The target is an AlpA family phage regulatory protein from Acidithiobacillus.

Target sequence (residues written without a prefix): MDNRLLDVEALAPLLCLAPRTLYNKLCSDPTTLPPRVKVPGTRGPRWRMSDVQDWFEALPLDTRPADLAVPAKRPGRRRKTA

Starting antibody Fv (heavy chain H: and light chain L:, each numbered sequentially): VH: QVQLVQSGAEVKKPGASVKVSCKASGYTFTDFDISWVRQAPGQGLEWMGVIYTDGDTEYAQKLQGRVTMTTDTSTSTAYMELRSLRSDDTAVYYCARDQGFLLDVWGQGTTVTVSS VL: DIQMTQSPSSLSASVGDRVTITCRASEDVSKELSWYQQKPGKAPKLLIYAASILQTGVPSRFSGSGSGTDFTLTISSLQPEDFATYYCQQSHSTTTFGQGTKLEIK

This is the structural model for those sequences.
């Protein structure tokens, strides 16, 4: 497992966020973020890379009705070519 | 309304101990750490330590061995005890709600005077 | 320990002036720097965190900038209620406050 520690400046780009946005989320809604770790002698927020990776793996797929709007019983041409 | 209310002023002699309380209201007490900060008359702010939500503590090296920070989650109250008091411990003692990168809510302060 | 040095230690300014206060860290603290305002007899009040993010309810005339070791707090148009002492705080390694900057209004 990757035990590297991340601060906000390192984590934000991995989440596709500006660091300012990440700080705002820490204050307002930290449940939308990977869980932090407590590091003795360090008070700023820190994350373990492996915990961030686990959090990514737990994200649900964004399945939308429009993405499923193709005919449900479309002729098996797509399935047959698979 | 988020609020931290501290116990009243104390006058102590050198060698005694003081225990200051900090009662939290208006938020989930176990979601935030508590830092303690003191300020001697006419001086700047001095961080004393933090008590984490799990009960772990970190103290400023200068105070290690003389300070104990505790919490009682059933009453949403933090405590700071400073032992073996000296005259240079005379200060206003603050508790503050701590998110690790900011101290967003402060108690009103508790004046502790140590005099012979 | 990371030492935080503020400049100037005190200053006097007039209402409407632009005021700049600096804070220097002895080591790189990234953007883990906050600013507090304290009026006489009162608890400190958080103004800015993460070097530049304004706390809710703080007037927009306050701004912060910097990263690494050099940080500034700016008041763009000084108001009478801004008479106070200002402190920086790093949270990168334990925590340390600057010694304070006393702002007096002429």
């Amino acid at each position: 497992m990757d035990n590297r520690l991340l601060d906000v400046e390192a984590l934000a780009p991995l989440l596709c966020l500006a660091p300012r946005t990440l700080y705002n989320k820490l204050c307002s809604d930290p449940t939308t973020l990977p869980p932090r770790v407590k590091v003795p002698g360090t008070r700023g927020p820190r994350w373990r890379m492996s915990d961030v990776q686990d959090w990514f793996e737990a994200l649900p797929l964004d399945t939308r009705p429009a993405d499923l709007a193709v005919p449900a019983k479309r002729p098996g041409r797509r399935r047959k070519t698979a | 309304q988020v609020q931290l209310v501290q116990s009243g002023a104390e006058v102590k002699k050198p060698g005694a101990s003081v225990k200051v309380s900090c009662k939290a209201s208006g938020y989930t007490f176990t979601d935030f750490d508590i830092s303690w900060v003191r300020q001697a008359p006419g001086q700047g702010l001095e961080w004393m330590g933090v008590i984490y939500t799990d009960g772990d503590t970190e103290y400023a090296q200068k105070l290690q061995g003389r300070v104990t920070m505790t919490t009682d989650t059933s009453t949403s109250t933090a405590y700071m005890e400073l032992r073996s008091l000296r005259s240079d411990d005379t200060a206003v003692y603050y508790c503050a709600r701590d998110q690790g990168f900011l101290l967003d809510v402060w108690g009103q302060g508790t004046t502790v005077t140590v005099s012979s | 320990d990371i030492q935080m040095t503020q400049s100037p230690s005190s200053l006097s300014a007039s209402v409407g002036d632009r005021v700049t206060i600096t804070c220097r860290a002895s080591e790189d603290v990234s953007k883990e720097l906050s600013w507090y305002q304290q009026k006489p007899g009162k608890a400190p009040k958080l103004l800015i965190y993460a070097a530049s993010i304004l706390q809710t309810g703080v007037p927009s005339r306050f701004s912060g900038s910097g990263s690494g070791t050099d940080f500034t707090l700016t008041i763009s148009s000084l108001q009478p209620e801004d008479f106070a002492t200002y402190y920086c705080q790093q949270s990168h390694s334990t925590t340390t406050f600057g010694q304070g900057t006393k702002l007096e209004i002429k």

All structures and binding outcomes here are computed predictions, and none is an experimental measurement.

## Mutant 1: H:D98

The change is D to Y at position H:98, in CDR-H3, where the aspartate forms a salt bridge with target R43. Is this mutant predicted to retain less affinity than the starting design, our first baseline?

Result: Yes, it is predicted to retain less, and the change is dropped. No reliable bound structure emerges, but a neutral tyrosine cannot replace the charge pairing with R43, which is the likely cost.

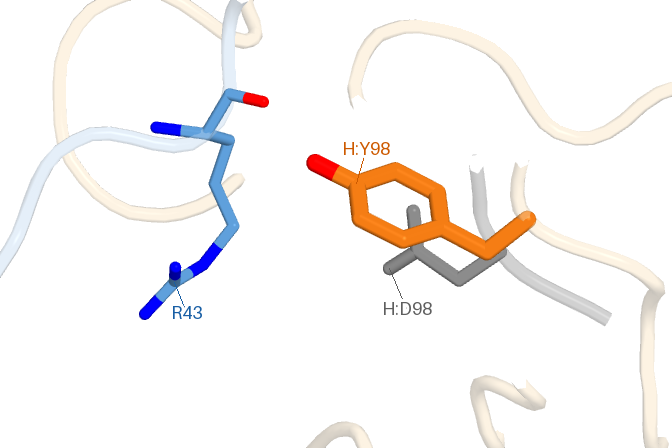
D to Y at position H:98 beside target R43, with the old side chain gray, the new one orange and the target blue. The close-ups each come from a single predicted structure, whose polar contacts are dashed; the text goes by what most predictions agree on, which may be fewer bonds.

## Mutant 2: L:S91 and L:T94

CDR-L3 takes two changes, S to T at position L:91 and T to H at position L:94. The serine makes a backbone hydrogen bond with target G44, while the threonine makes one with G41 and rests against it. Would the pair be expected to disrupt binding?

Result: No, it enhances predicted binding, and this mutant becomes the baseline. The earlier contacts survive, and L:T91 adds packing and a backbone hydrogen bond with R43. A closer fit around that arginine may explain the gain, though neither change is tested alone.

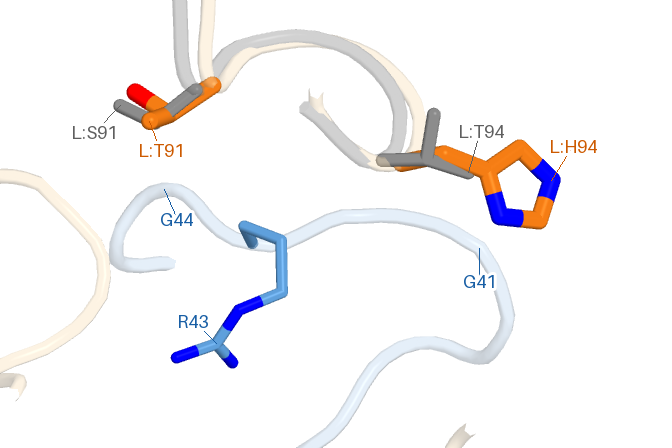
S to T at position L:91 and T to H at position L:94, with target G41, R43 and G44.

## Mutant 3: H:D33, H:F101, L:Y49 and L:T95

This mutant combines D to G at position H:33, F to L at position H:101, Y to H at position L:49 and T to S at position L:95. In the baseline, H:D33 grazes target R43 and L:T95 packs against it. H:F101 nestles among Y23, L26, C27 and P45, and L:Y49 leans on Y23. Is the combination a predicted improvement in binding?

Result: No, it is a large predicted step backward, and the baseline stands. The mutant cannot be placed on the target with confidence. All four side chains shrink, so lost packing is plausible, but the blame cannot be assigned to any one.

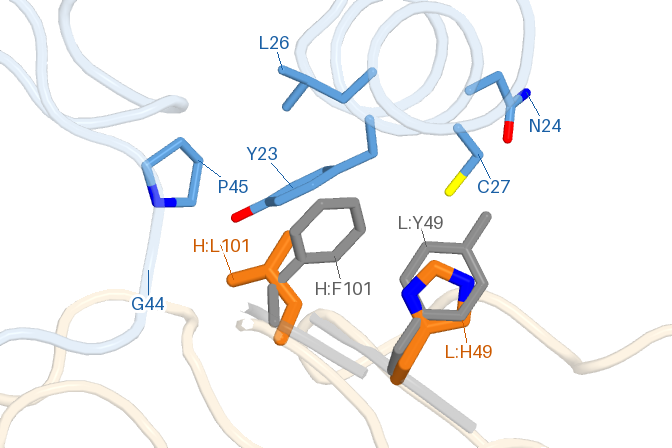
F to L at position H:101 and Y to H at position L:49, with target Y23, L26, C27 and P45.

## Mutant 4: H:D98 and L:I53

Here D to Q at position H:98 comes with I to M at position L:53. The aspartate pairs with target R43, and the CDR-L2 isoleucine lies against R20 and Y23. How should this mutant rank against the baseline in predicted binding?

Result: Far below it, so neither change is kept. The binding geometry is uncertain. Glutamine removes the negative charge facing R43, as tyrosine does in mutant 1, although the more flexible methionine may also contribute.

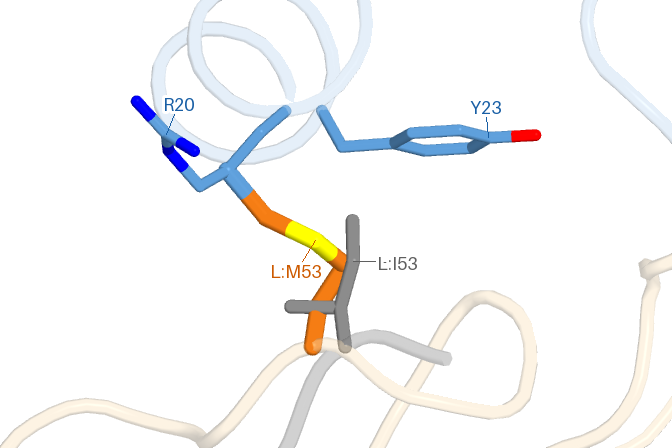
I to M at position L:53, with target R20 and Y23.

## Mutant 5: L:Y49

The single change is Y to R at position L:49, a framework site whose ring sits against target Y23. Does the mutant retain less predicted affinity than the baseline?

Result: Yes, far less in the prediction, and it is discarded. There is no dependable structure to inspect. Arginine probably gives up ring packing while bringing positive charge toward a helix that already carries R20.

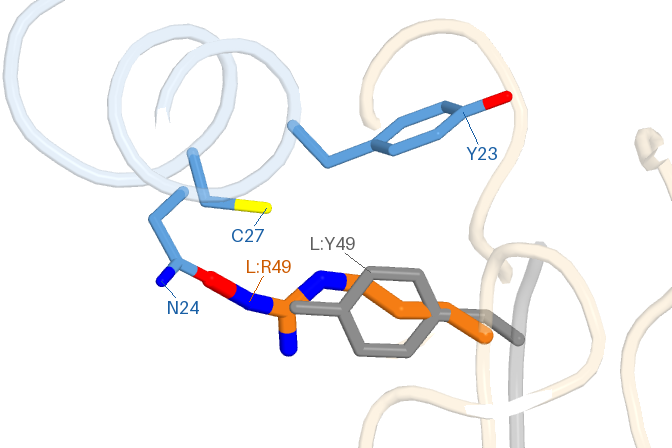
Y to R at position L:49, with target Y23, N24 and C27.

## Mutant 6: H:D98 and L:S30

The changes are D to W at position H:98 and S to D at position L:30. The first replaces a salt-bridge partner of target R43, and the second a CDR-L1 serine that only brushes D7 and E9. Would they disrupt modelled binding?

Result: Yes, modelled binding weakens, and the baseline stays. H:W98 packs against R43, which gains a salt bridge and packing with H:E58 but loses its packing with H:V50 and hydrogen bond with H:Y52. Meanwhile, L:D30 sits near the similarly charged D7. Either the rearrangement or the repulsion could be responsible.

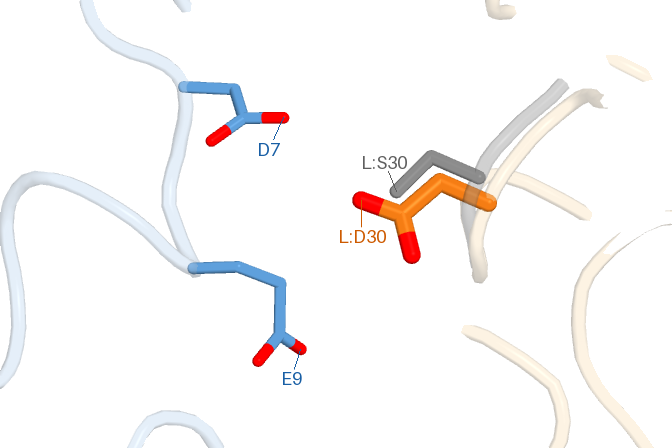
S to D at position L:30, with target D7 and E9.

## Mutant 7: H:L102

This change is L to K at position H:102, a CDR-H3 residue in marginal contact with target C27. Is the mutant expected to bind better than the baseline?

Result: Yes, it is a large predicted improvement and becomes the baseline. The lysine has the same faint contact with C27, so the contacts do not explain the gain.

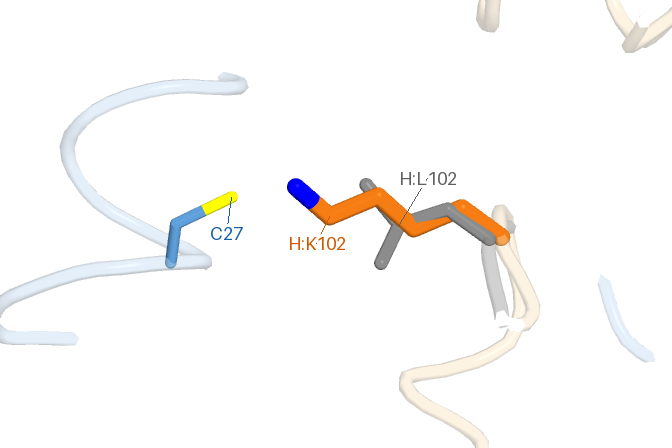
L to K at position H:102, with target C27.

## Mutant 8: L:I53 and L:L54

Two CDR-L2 neighbors trade side chains: I to L at position L:53 and L to I at position L:54. L:I53 rests on target R20 and Y23, while L:L54 just reaches R20. Where should the mutant rank in predicted binding?

Result: About level with the baseline, which is retained. L:L53 covers the same two residues, and L:I54 makes no lasting target contact. Similar hydrophobic shapes appear to serve equally well here.

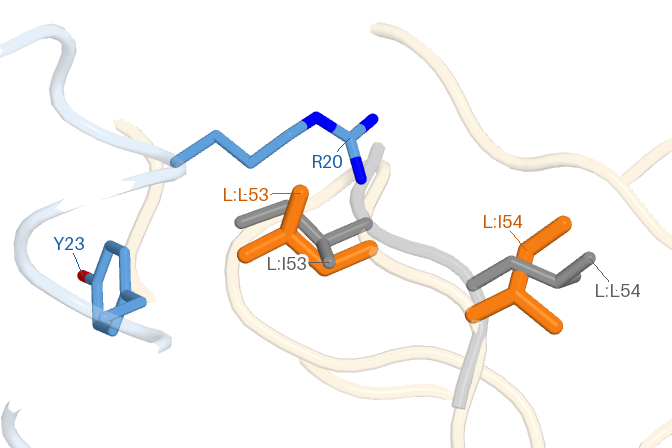
I to L at position L:53 and L to I at position L:54, with target R20 and Y23.

## Mutant 9: L:Y49

Changing Y to F at position L:49 removes the hydroxyl from a ring that contacts target Y23. Does this mutant retain less computed affinity?

Result: No, computed affinity is about the same, and the baseline keeps its tyrosine. Phenylalanine still meets Y23. Alongside mutant 5, this suggests that the ring matters and the hydroxyl is dispensable.

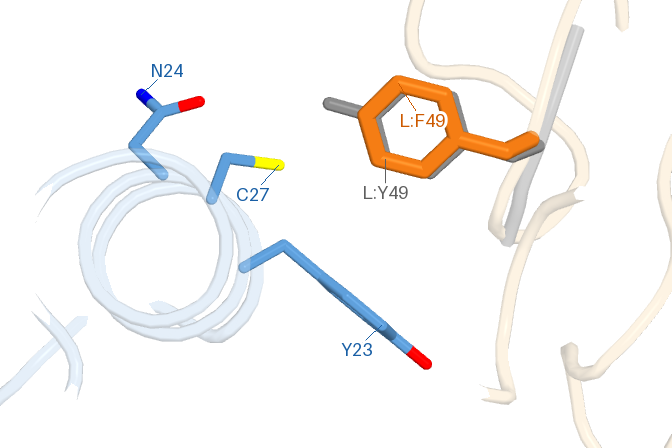
Y to F at position L:49, with target Y23, N24 and C27.

## Mutant 10: H:F32, H:Y52, H:Q99 and L:T95

The changes are F to Y at position H:32, Y to W at position H:52, Q to I at position H:99 and T to P at position L:95. H:F32 has no consistent target contact, and H:Q99 makes a backbone hydrogen bond to target R36. H:Y52 lies against K38 and R43 and hydrogen bonds to the latter, which L:T95 also touches. Would this set be expected to disrupt binding?

Result: No, it enhances predicted binding, and all four changes enter the baseline. H:I99 now packs against C27, which H:Y32 lightly touches. H:W52 keeps the K38 contact and L:P95 the R43 contact. R43 also gains a backbone hydrogen bond with L:S93 and loses its packing with L:T91. Extra hydrophobic cover for C27 or a stiffer CDR-L3 could help, but this mutant cannot separate them.

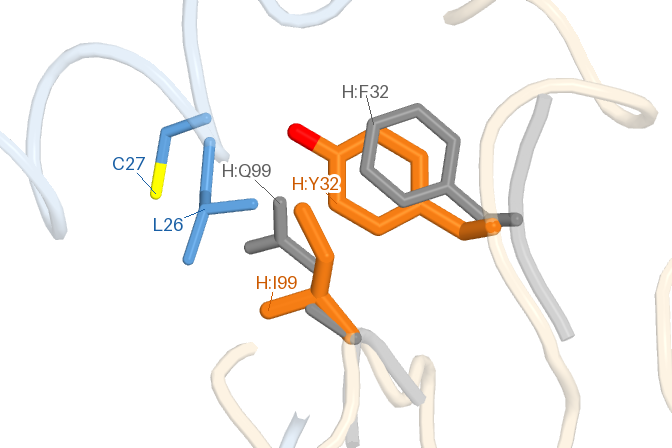
Q to I at position H:99 and F to Y at position H:32, with target L26 and C27.

## Mutant 11: H:D98 and L:T91

Now D to Y at position H:98 is paired with T to V at position L:91. The aspartate forms its salt bridge with target R43, and the threonine bonds backbone to backbone with G44. Is this a predicted improvement in binding?

Result: No, it is a large predicted step backward, and both changes are dropped. L:V91 keeps the G44 bond, and H:Y98 hydrogen bonds to the backbone of R43. That arginine gains packing and a salt bridge with H:E58, but loses its salt bridges with H:D98 and H:D33, its packing with H:V50 and its bond with L:S93. Disturbing this pocket is the likely cost, though valine may share the blame.

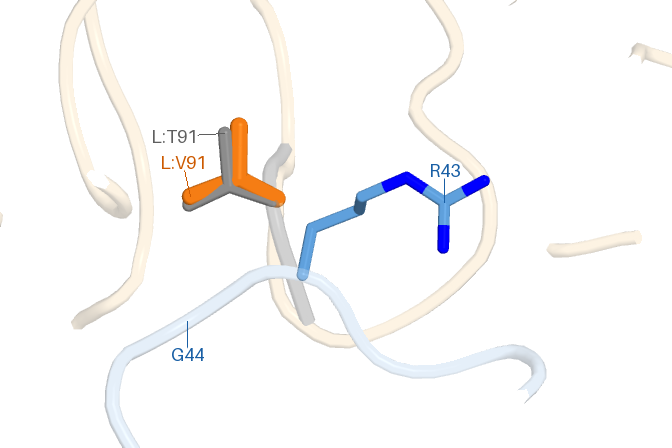
T to V at position L:91, with target R43 and G44.

## Mutant 12: H:W52

Changing W to Y at position H:52 restores the original CDR-H2 residue where tryptophan lies along target K38. How should it rank in modelled binding?

Result: Roughly level with the baseline, so tryptophan stays. Tyrosine also covers K38 and regains its hydrogen bond to R43. Either ring seems adequate, which suggests that the gain in mutant 10 comes from among the other three changes.

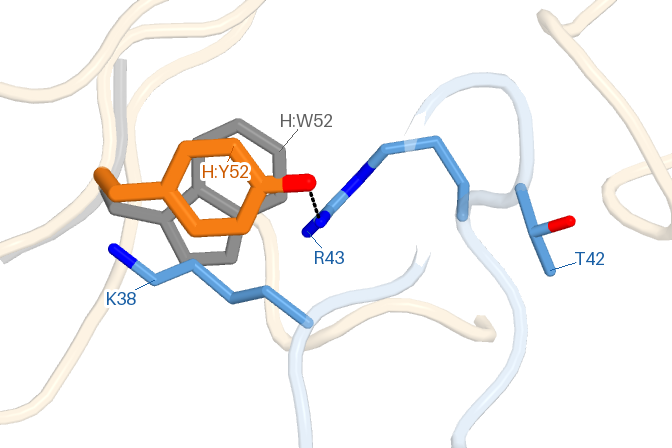
W to Y at position H:52, with target K38, T42 and R43.

## Mutant 13: L:E32

The change is E to G at position L:32. This CDR-L1 glutamate forms a salt bridge with target R46 but also sits near the negatively charged D7. Is the mutant predicted to retain less affinity?

Result: Yes, predicted affinity falls sharply, and the glutamate stays. No clear bound arrangement is found. Losing the R46 pairing probably outweighs any relief from D7, and glycine may also loosen the loop.

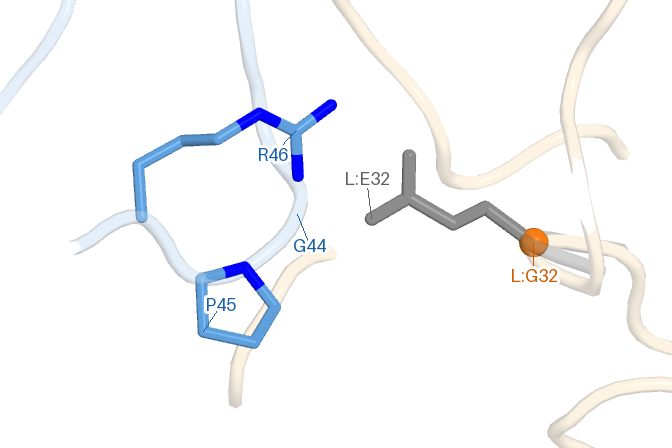
E to G at position L:32, overlaid on the baseline's pose with target G44, P45 and R46.

## Mutant 14: H:E58 and L:E32

This mutant joins E to V at position H:58 with E to R at position L:32. H:E58 touches target P40 and hydrogen bonds to the G41 backbone, while L:E32 pairs with R46 near D7. Would these changes disrupt predicted binding?

Result: Yes, predicted binding is severely disrupted, and neither is kept. The structure is too uncertain to show new contacts. Arginine could attract D7 but would be expected to repel R46, and valine's side chain cannot hydrogen bond to G41. Either loss may matter.

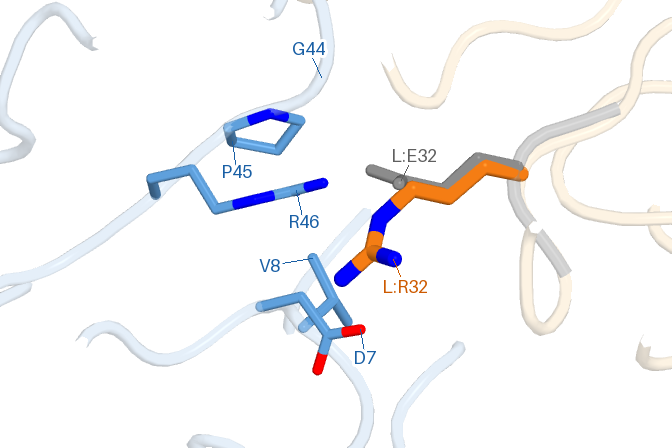
E to R at position L:32, overlaid on the baseline's pose with target D7, V8, G44, P45 and R46.

## Mutant 15: L:S30

The change is S to E at position L:30, where serine sits at the fringe of target D7 and E9. Is this a predicted improvement in binding?

Result: No, it is a large predicted step backward, and serine stays. Without a trustworthy structure, the best guess is repulsion from those two acidic residues, which also fits the aspartate in mutant 6.

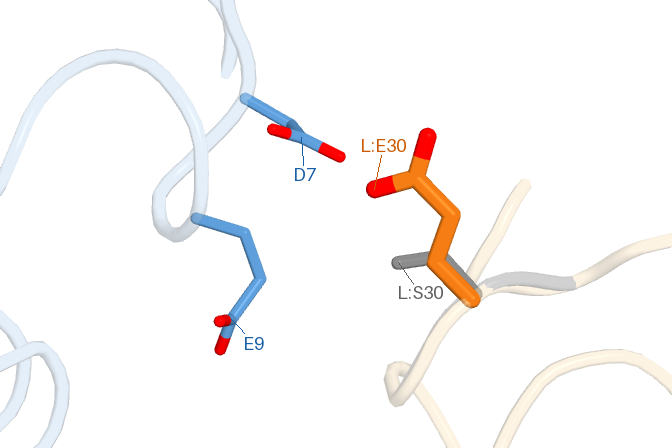
S to E at position L:30, overlaid on the baseline's pose with target D7 and E9.

## What the target wants from a binder

The best design is mutant 10, which also carries the changes from mutants 2 and 7. It has a confidently modelled interface and is predicted to bind far better than the start.

Its sequence: VH: QVQLVQSGAEVKKPGASVKVSCKASGYTFTDYDISWVRQAPGQGLEWMGVIWTDGDTEYAQKLQGRVTMTTDTSTSTAYMELRSLRSDDTAVYYCARDIGFKLDVWGQGTTVTVSS VL: DIQMTQSPSSLSASVGDRVTITCRASEDVSKELSWYQQKPGKAPKLLIYAASILQTGVPSRFSGSGSGTDFTLTISSLQPEDFATYYCQQTHSHPTFGQGTKLEIK

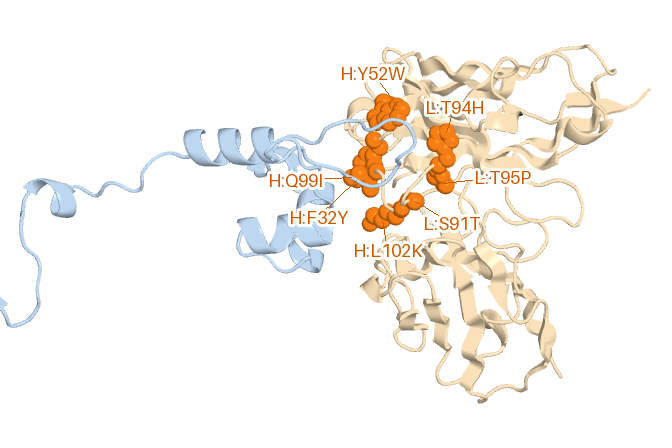
The whole final complex, with the target pale blue, the binder pale orange and side chains that differ from the start as orange spheres.

The predictions favor acidic partners for the basic residues in the target's loop. H:D98 and H:D33 hold R43, H:D54 and H:D56 pair with K38, and L:E32 pairs with R46. Single changes support H:D98 and L:E32, while the others rest on modelled contacts. Tyrosine or tryptophan at H:52 covers K38, and CDR-L3 follows G41, R43 and G44 with backbone hydrogen bonds.

On the target's helix, the predictions favor hydrophobic packing: H:F101 among Y23, L26 and C27, tyrosine or phenylalanine at L:49, and isoleucine or leucine at L:53. H:I99 may add to this patch. Lysine at H:102 is strongly favored over leucine, for reasons the contacts leave open.

The predictions argue against removing the negative charge at H:98 or L:32, replacing the L:49 ring with arginine, or putting an acid at L:30. Negative charge appears to suit this target where it meets a basic partner, while a small neutral residue is the safer choice at L:30, facing D7 and E9.